# A minibinder interface on a Sphingomonas DUF4019 protein

The binder covers a surface of the DUF4019 domain-containing protein from Sphingomonas sp. Leaf339 where helices lie beside strands and their adjoining loops, mixing hydrophobic patches with polar and charged side chains. All structures here are computer models, and every effect on binding is predicted by evaluating them, not measured.

Target sequence: MTVRYEVMSLAGVAALLIAGPAAAEPGQYAGALKKMLSETAAGNCPADLMGDRLLAACKEQLPRMRTALVAEGPIKTMTFATAVGQGEERIETYDVTFTKGTTAKWQIGIFQNRKFQVTYSNG

Starting binder, 67 residues: NLLLHMVNENKDFISNPRSEDPEEALKKIEEKQEELEKKEEKSEDEKIMKLVLKQMKKETKEEIEKQ

A model of the two together, with the target as the first chain:
Amino acid sequence: MTVRYEVMSLAGVAALLIAGPAAAEPGQYAGALKKMLSETAAGNCPADLMGDRLLAACKEQLPRMRTALVAEGPIKTMTFATAVGQGEERIETYDVTFTKGTTAKWQIGIFQNRKFQVTYSNG
Amino acid sequence: NLLLHMVNENKDFISNPRSEDPEEALKKIEEKQEELEKKEEKSEDEKIMKLVLKQMKKETKEEIEKQ
């Protein structure tokens, strides 16, 4: 037994406004930044992530950076804030909160030759 | 607080461009941008600084607009 309905669909196309996930430019460097900060707090400059000039700057500052990062405690949250530039010129900004309650803006970017050429913070 | 940097040639500028007044910091950032744009040949550090100055300018302008 076959019953066939031919329903003429006169439904107007309702624009389905799907509030998808925030379409902000997603951060791409959070994992690398977290590793850089965690390794530096442990007394290491990760040469696999840092271009030669960034690595040299990290090594020069390592005692001070380690002391400061240990005083803040481990990273609690890391939230992408914004980016400037594209491709190898891209620099991302993250809001980093540490377990001692402080928050600082950190920048990371200029990913060239599979390594980052900049990482910095002004607090 | 400190955690600095990255680009050896201009590390002091990057550390403190916004230490006191965001409008003064913006002026210094723009003066440095103009200085770099006049150079026909840039070192690798200067090419990186050009990109960093773009990011710093954006953040400084946003800070001024919040005031």

In the binder's N-terminal loop, L3 rests against target M65 and W106. K11 in helix 1 forms a salt bridge with target E60. Helix 3 lays I48, L51 and V52 over target I110 and Y120, while Q55, K58 and E59 hydrogen-bond to the target's strands. Each round applies one or more swaps to the reference, the best binder so far.

## Helices 1 and 3

Round 1 introduces P17S/I48F/K58M, and predicted binding is greatly reduced. In the reference, P17 grazes target N122, I48 sits against target I110, and K58 hydrogen-bonds to target T82 and the A83 backbone. Methionine cannot make those bonds and phenylalanine may crowd its site, but the variant has no reliable pose to confirm either cause.

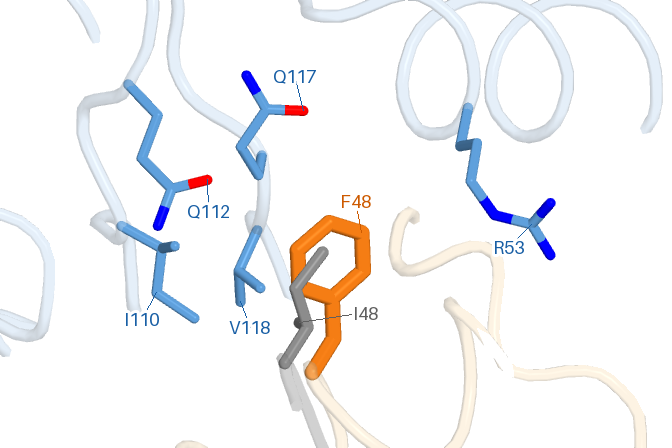
I48F near target I110, Q117 and V118, with the old side chain gray, the new one orange and target residues blue. Here and below, any dashes link polar atoms that lie close in one sampled model; the text follows the consensus of the predictions, so the two can differ.

In round 2, S15D/L51F is disfavored by the calculation. S15 in helix 1 only brushes target N122, whereas L51 in helix 3 lies against target E89 and I110. The model cannot place the variant with confidence, so a poor fit for the larger ring is only one possibility.

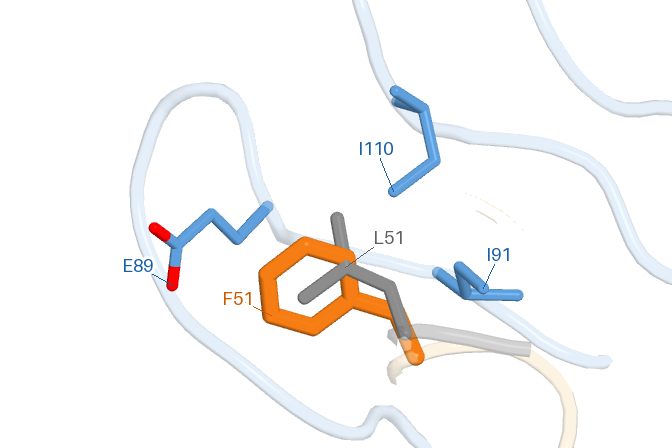
L51F beside target E89, I91 and I110.

Round 3 tests K11R/S15T/R18K in helix 1 and leaves predicted binding essentially unchanged. Position 11 loses its salt bridge to target E60, while positions 15 and 18 stay peripheral. Binder N16 gains a hydrogen bond to the backbone of target N122, and E59 replaces Q55 in bonding to target Y120. Gains and losses may cancel, and the starting design remains the reference.

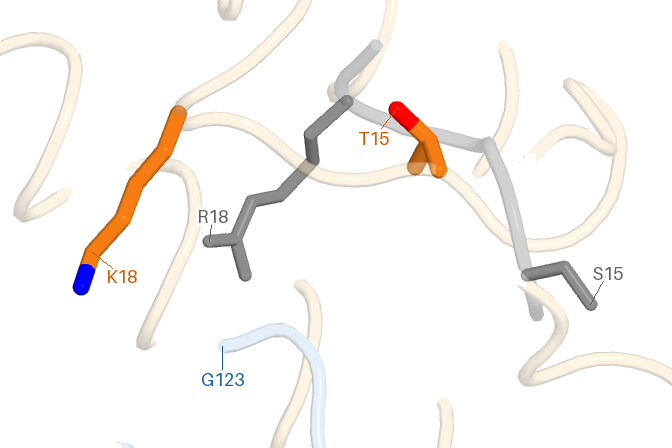
R18K and S15T near target G123, with the old binder laid onto the new pose.

## The N-terminal loop and the middle of helix 3

With L2V/L51P in round 4, predicted binding is improved. V2 reaches lightly toward target R64, A68 and S121, where L2 had no stable partner, and P51 keeps leucine's contacts with target E89 and I110. The pose shifts so that L4 replaces L3 against target M65 and W106. This reseating may explain the gain, though neither swap is isolated. Both are carried forward.

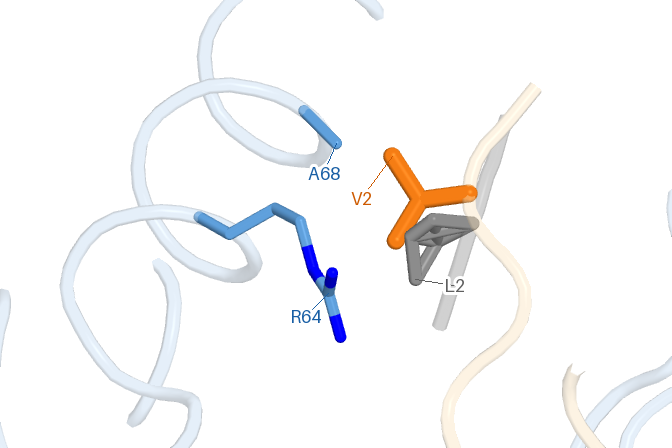
L2V near target R64 and A68.

Round 5, V2T/L4M, gives a design that is less likely to bind, by the model. T2 retains only a glancing contact with target R64. M4 still covers target M65 and W106 but lacks L4's backbone hydrogen bond to target S121. The binder also moves, costing V52 its packing and Q55 its hydrogen bond with target Y120, so the penalty may arise partly in helix 3.

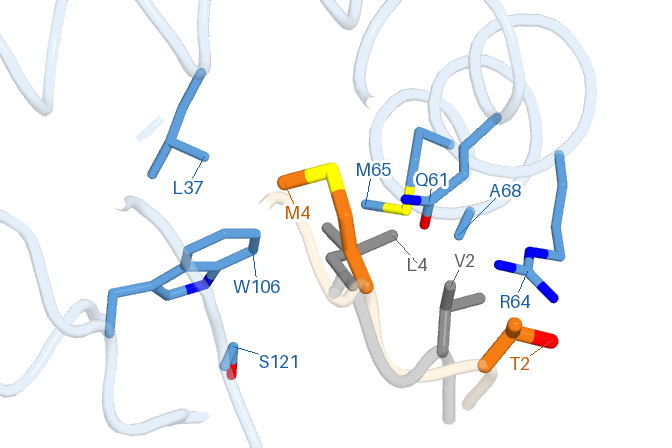
L4M and V2T among target R64, M65, W106 and S121.

## The strand surface around target V84

Round 6 brings I14Y/Q55E/K58R, which reduces predicted binding. Position 14 stays marginal, near target N122. E55 still lies on target V84 and I91, but leaves target Q107 and trades a hydrogen bond with target Y120 for one with T93. R58 loses lysine's bond to target T82. These strands may prefer the original polar groups even to close relatives.

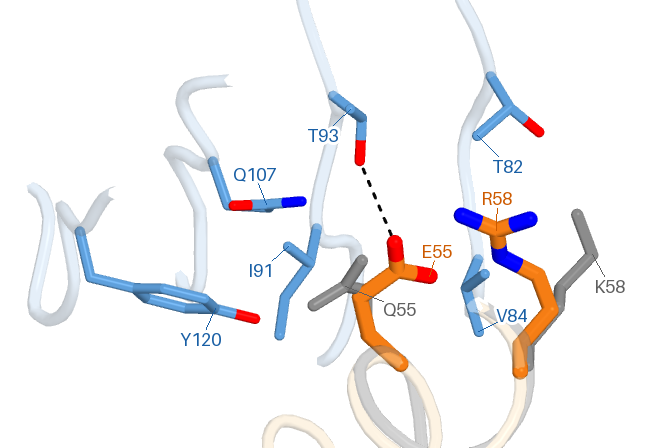
Q55E and K58R facing target T82, V84, T93 and Y120.

Q55P, alone in round 7, is disfavored by the calculation. Proline keeps contact with target V84 and I91 but has no amide to bond with target Y120, and it may distort helix 3. In the shifted pose, I48 leaves target I110 and K58 loses its hydrogen bond to target T82. The reference keeps Q55.

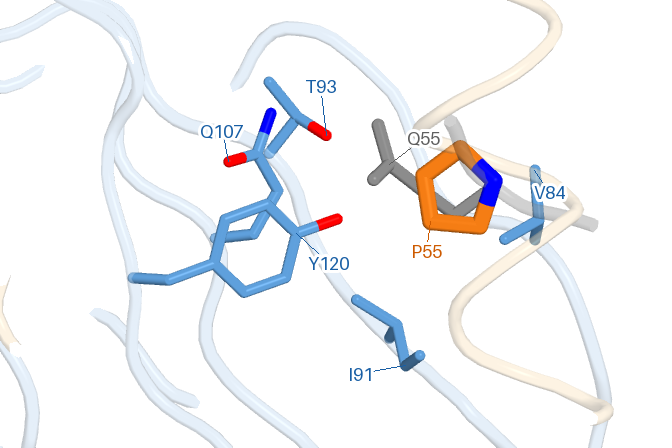
Q55P over target V84, I91, Q107 and Y120.

## The target's helical face

In round 8, H5M/I14M/P17A improves predicted binding. In the loop, H5 offered a backbone hydrogen bond to target Q61, whereas M5 nestles among target M50, C58, M65 and T119. In helix 1, M14 reaches target Y120, where I14 only skimmed target N122; position 17 stays off the interface. Flexible nonpolar side chains plausibly suit both sites, although the pose also shifts and E59 gains a bond to target N122. All three swaps enter the reference.

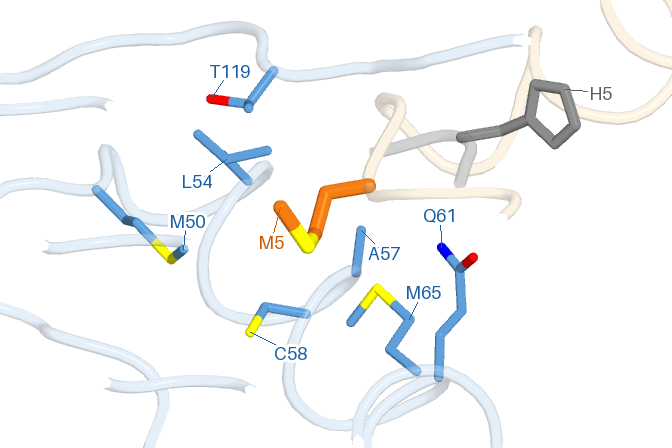
H5M among target M50, C58, M65 and T119.

Round 9 applies V7L/K11L/K50L, and the calculation strongly disfavors it. L7 lies closer against target R53 than valine did, but the lysines' faint contacts with target E60, Q61 and E89 vanish, and Q55 disengages from target Y120. Removing positive charge near acidic target residues may outweigh the added packing.

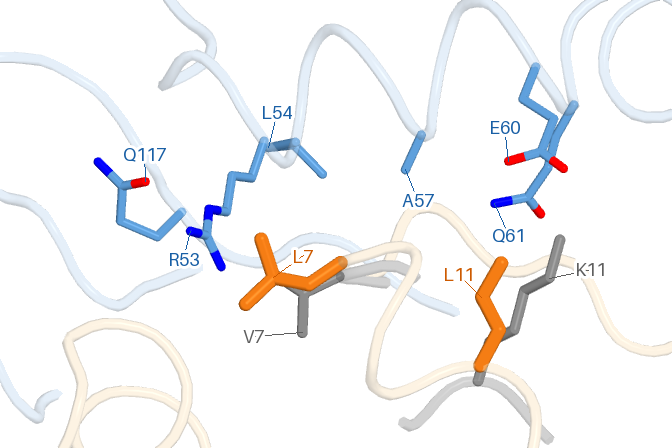
V7L and K11L near target R53, A57, E60 and Q61.

## Packing around target Y120, M65 and I110

Predicted binding falls sharply with V52A/K54E/E59D in round 10. In the reference, V52 covers target I91 and Y120, K54 leans on target V84, and E59 hydrogen-bonds to target N122. The swaps shorten two helix 3 side chains and reverse a charge near target E89. Any of these could matter, and no dependable pose emerges to separate them.

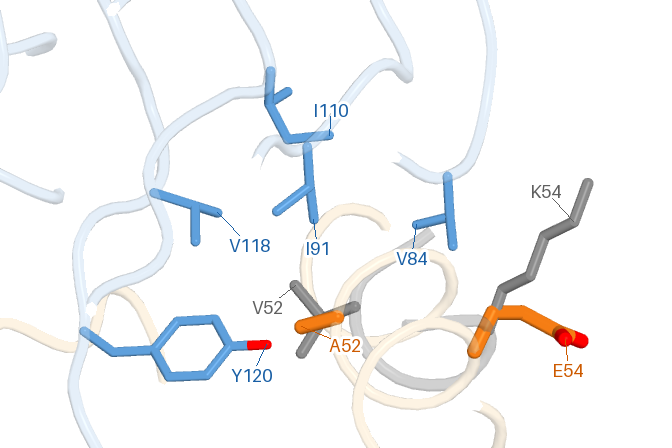
V52A and K54E beside target V84, I91 and Y120.

Round 11 makes the single swap L4I, with predicted binding about the same. Leucine's packing against target M65 and W106 gives way to a backbone hydrogen bond with target Q61. That packing seems dispensable here, perhaps because M5 also contacts target M65. The reference retains L4.

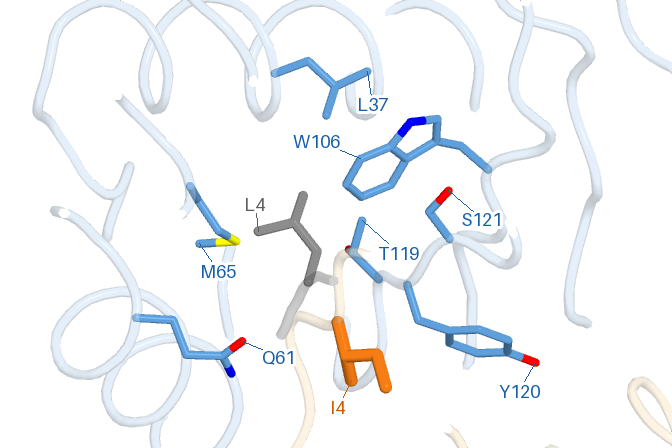
L4I near target Q61, M65 and W106.

After N8R/M14E/I48V in round 12, the design is much less likely to bind, by the model. N8 was only just in reach of target E60, but M14 lay on target Y120 and I48 on target I110 and Q117. A carboxylate beside an aromatic ring and a shorter side chain at 48 could both erode hydrophobic contact, though the variant's placement is uncertain.

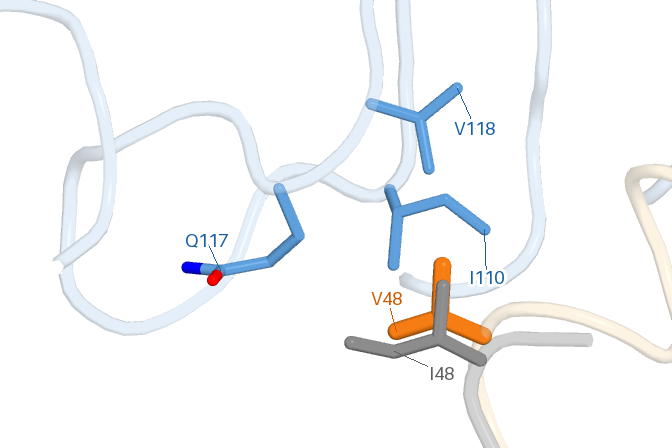
I48V beside target I110, Q117 and V118.

Round 13 tests R18S alone, and predicted binding is greatly reduced. Arginine extends from helix 1 to target N122, while serine finds no lasting contact. Q55 also leaves target Y120 and bonds to target T93. In this reference, the long side chain may help hold both helices in position.

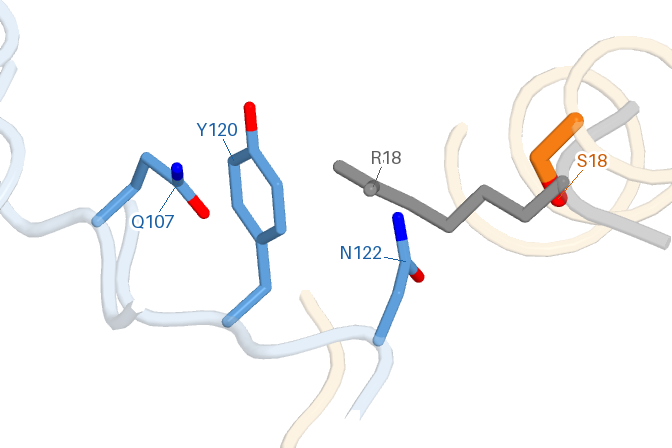
R18S near target Q107, Y120 and N122.

The calculation strongly disfavors L3A/M6T/P51R in round 14. Beforehand, L3 has only fringe contacts, M6 rests on target Y120, and P51 fits against target E89 and I110. The swaps strip nonpolar surface from the loop and put a long, charged residue at a packed site. Without a trustworthy model of the complex, their shares are unknown.

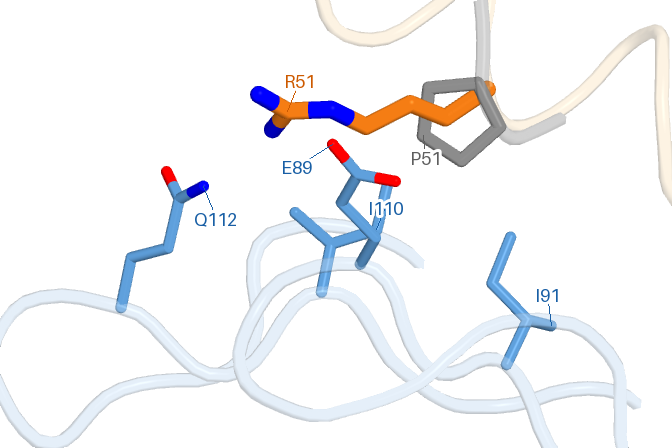
P51R beside target E89, I91 and I110.

Round 15 combines L4I/R18E, and predicted binding drops steeply. L4 contacted target M65 and W106 and R18 contacted target N122, but the variant's contacts cannot be assigned reliably. Since L4I alone is neutral on this same reference, the charge reversal at 18 is the likelier cause. The round 8 design remains the reference.

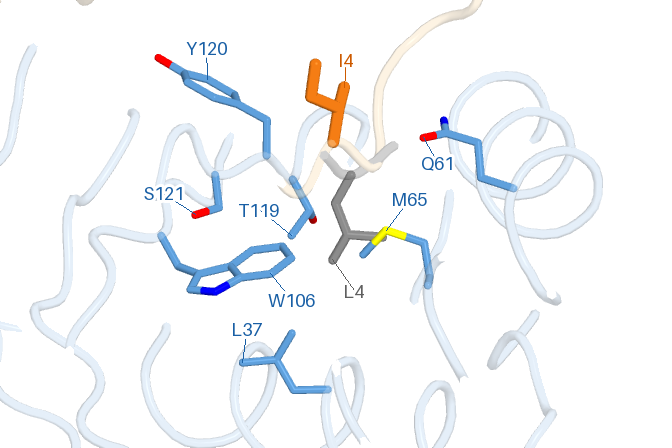
L4I among target M65, W106 and S121.

## The loop and its neighbors along target Q61 and N122

In round 16, M6V/K11R/K50M is favored by the calculation. V6 touches target Y120 more lightly than methionine did, R11 approaches the like charge of target R64, and binder M50 loses lysine's slight contact with target E89. These local changes do not explain the gain, though new packing of V2 on target N122 and L3 on target A68 may contribute. All three swaps are kept.

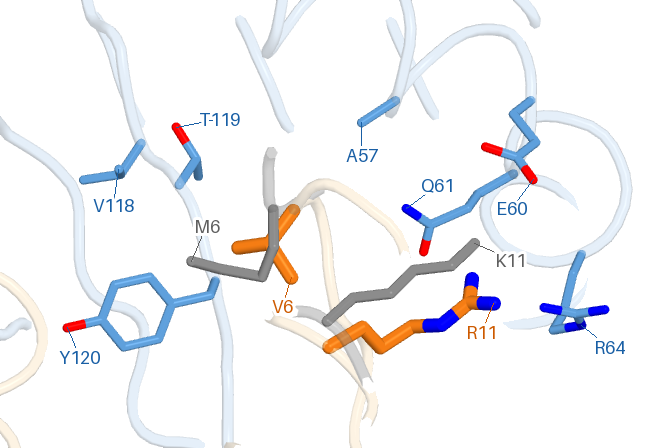
M6V and K11R near target E60, Q61, R64 and Y120.

V7P in round 17 makes the design more likely to bind, by the model. Valine brushed target R53 and A57, and proline brushes only the former, but R18 gains packing against target Y120. Proline restricts the backbone and may steady the loop just before helix 1. This design becomes the reference.

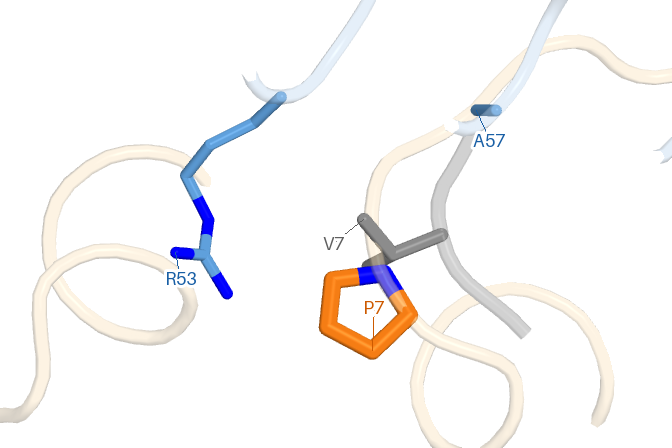
V7P near target R53 and A57.

Round 18 introduces L3H/L4Y/Q55T, and predicted binding is reduced. Position 3 remains peripheral. Where L4 now makes only light contacts, Y4 hydrogen-bonds to target T40 and settles among target M50, C58, M65 and W106. T55, however, keeps only target I91, giving up glutamine's contacts with target V84, Q107 and Y120. The loss on the strands may exceed the gain in the loop.

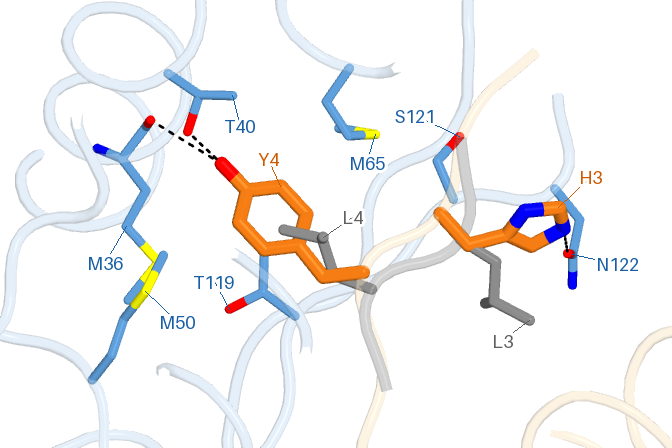
L4Y and L3H among target T40, M50, M65 and S121.

With L4A/R18S/K58H in round 19, predicted binding is effectively unchanged. A4 replaces leucine's light contacts with a backbone hydrogen bond to target Q61. H58 stays on target V84 but loses the bond to target T82. S18 gives up target Y120 and S121 yet bonds to target N122, which may explain why serine is tolerated here, unlike in round 13. The swaps are not adopted.

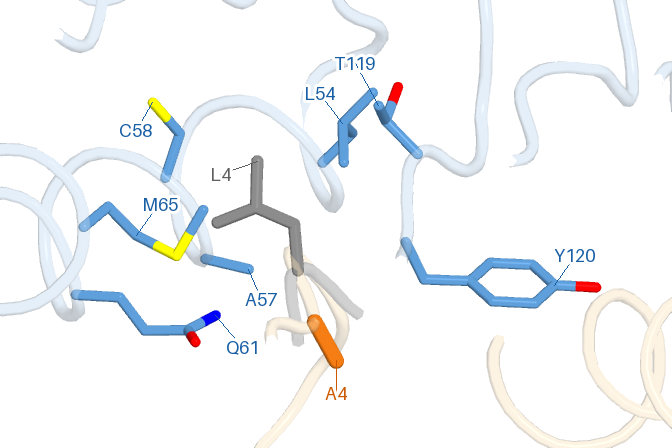
L4A near target Q61, M65 and T119.

## The whole interface

The best design overall is that of round 17, carrying L2V/H5M/M6V/V7P/K11R/I14M/P17A/K50M/L51P. Its predicted binding is greatly improved over the start, and its interface is modelled with confidence.

Final binder: NVLLMVPNENRDFMSNARSEDPEEALKKIEEKQEELEKKEEKSEDEKIMMPVLKQMKKETKEEIEKQ

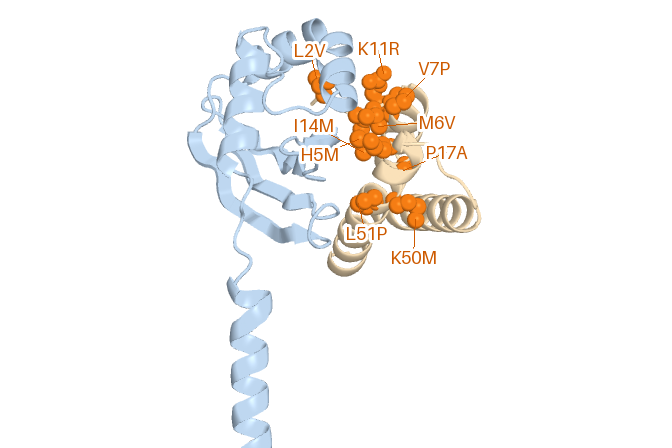
The final complex, with the target pale blue, the binder pale orange and side chains that differ from the start as orange spheres.

The predictions favor a helix 3 with compact nonpolar side chains, I48, P51 and V52, over target I110 and Y120. They favor glutamine at 55, which spans target V84, I91 and Q107 and hydrogen-bonds to target Y120. Every design replacing it fares worse, although only proline is tested alone. Charged residues frame this core: D45 and K54 form salt bridges with target R53 and E89, while K58 and E59 hydrogen-bond to target T82 and N122.

In helix 1, the favored design has a basic residue at 11, paired in the final model with target E60, methionine at 14 against target Y120, and a side chain at 18 that reaches target N122. In the loop, the predictions favor proline at 7 and, as part of a combined swap, methionine at 5, while position 4 tolerates aliphatic residues of different sizes.

The calculation argues against proline at 55, an acid at 18, and losing contact between 18 and the target. Less directly, from combined swaps, it disfavors bulky residues at 48 or 51, trimming 48 or 52, and acids at 14 or 54. Extra packing in the loop does not appear to compensate for a looser predicted fit around target Y120.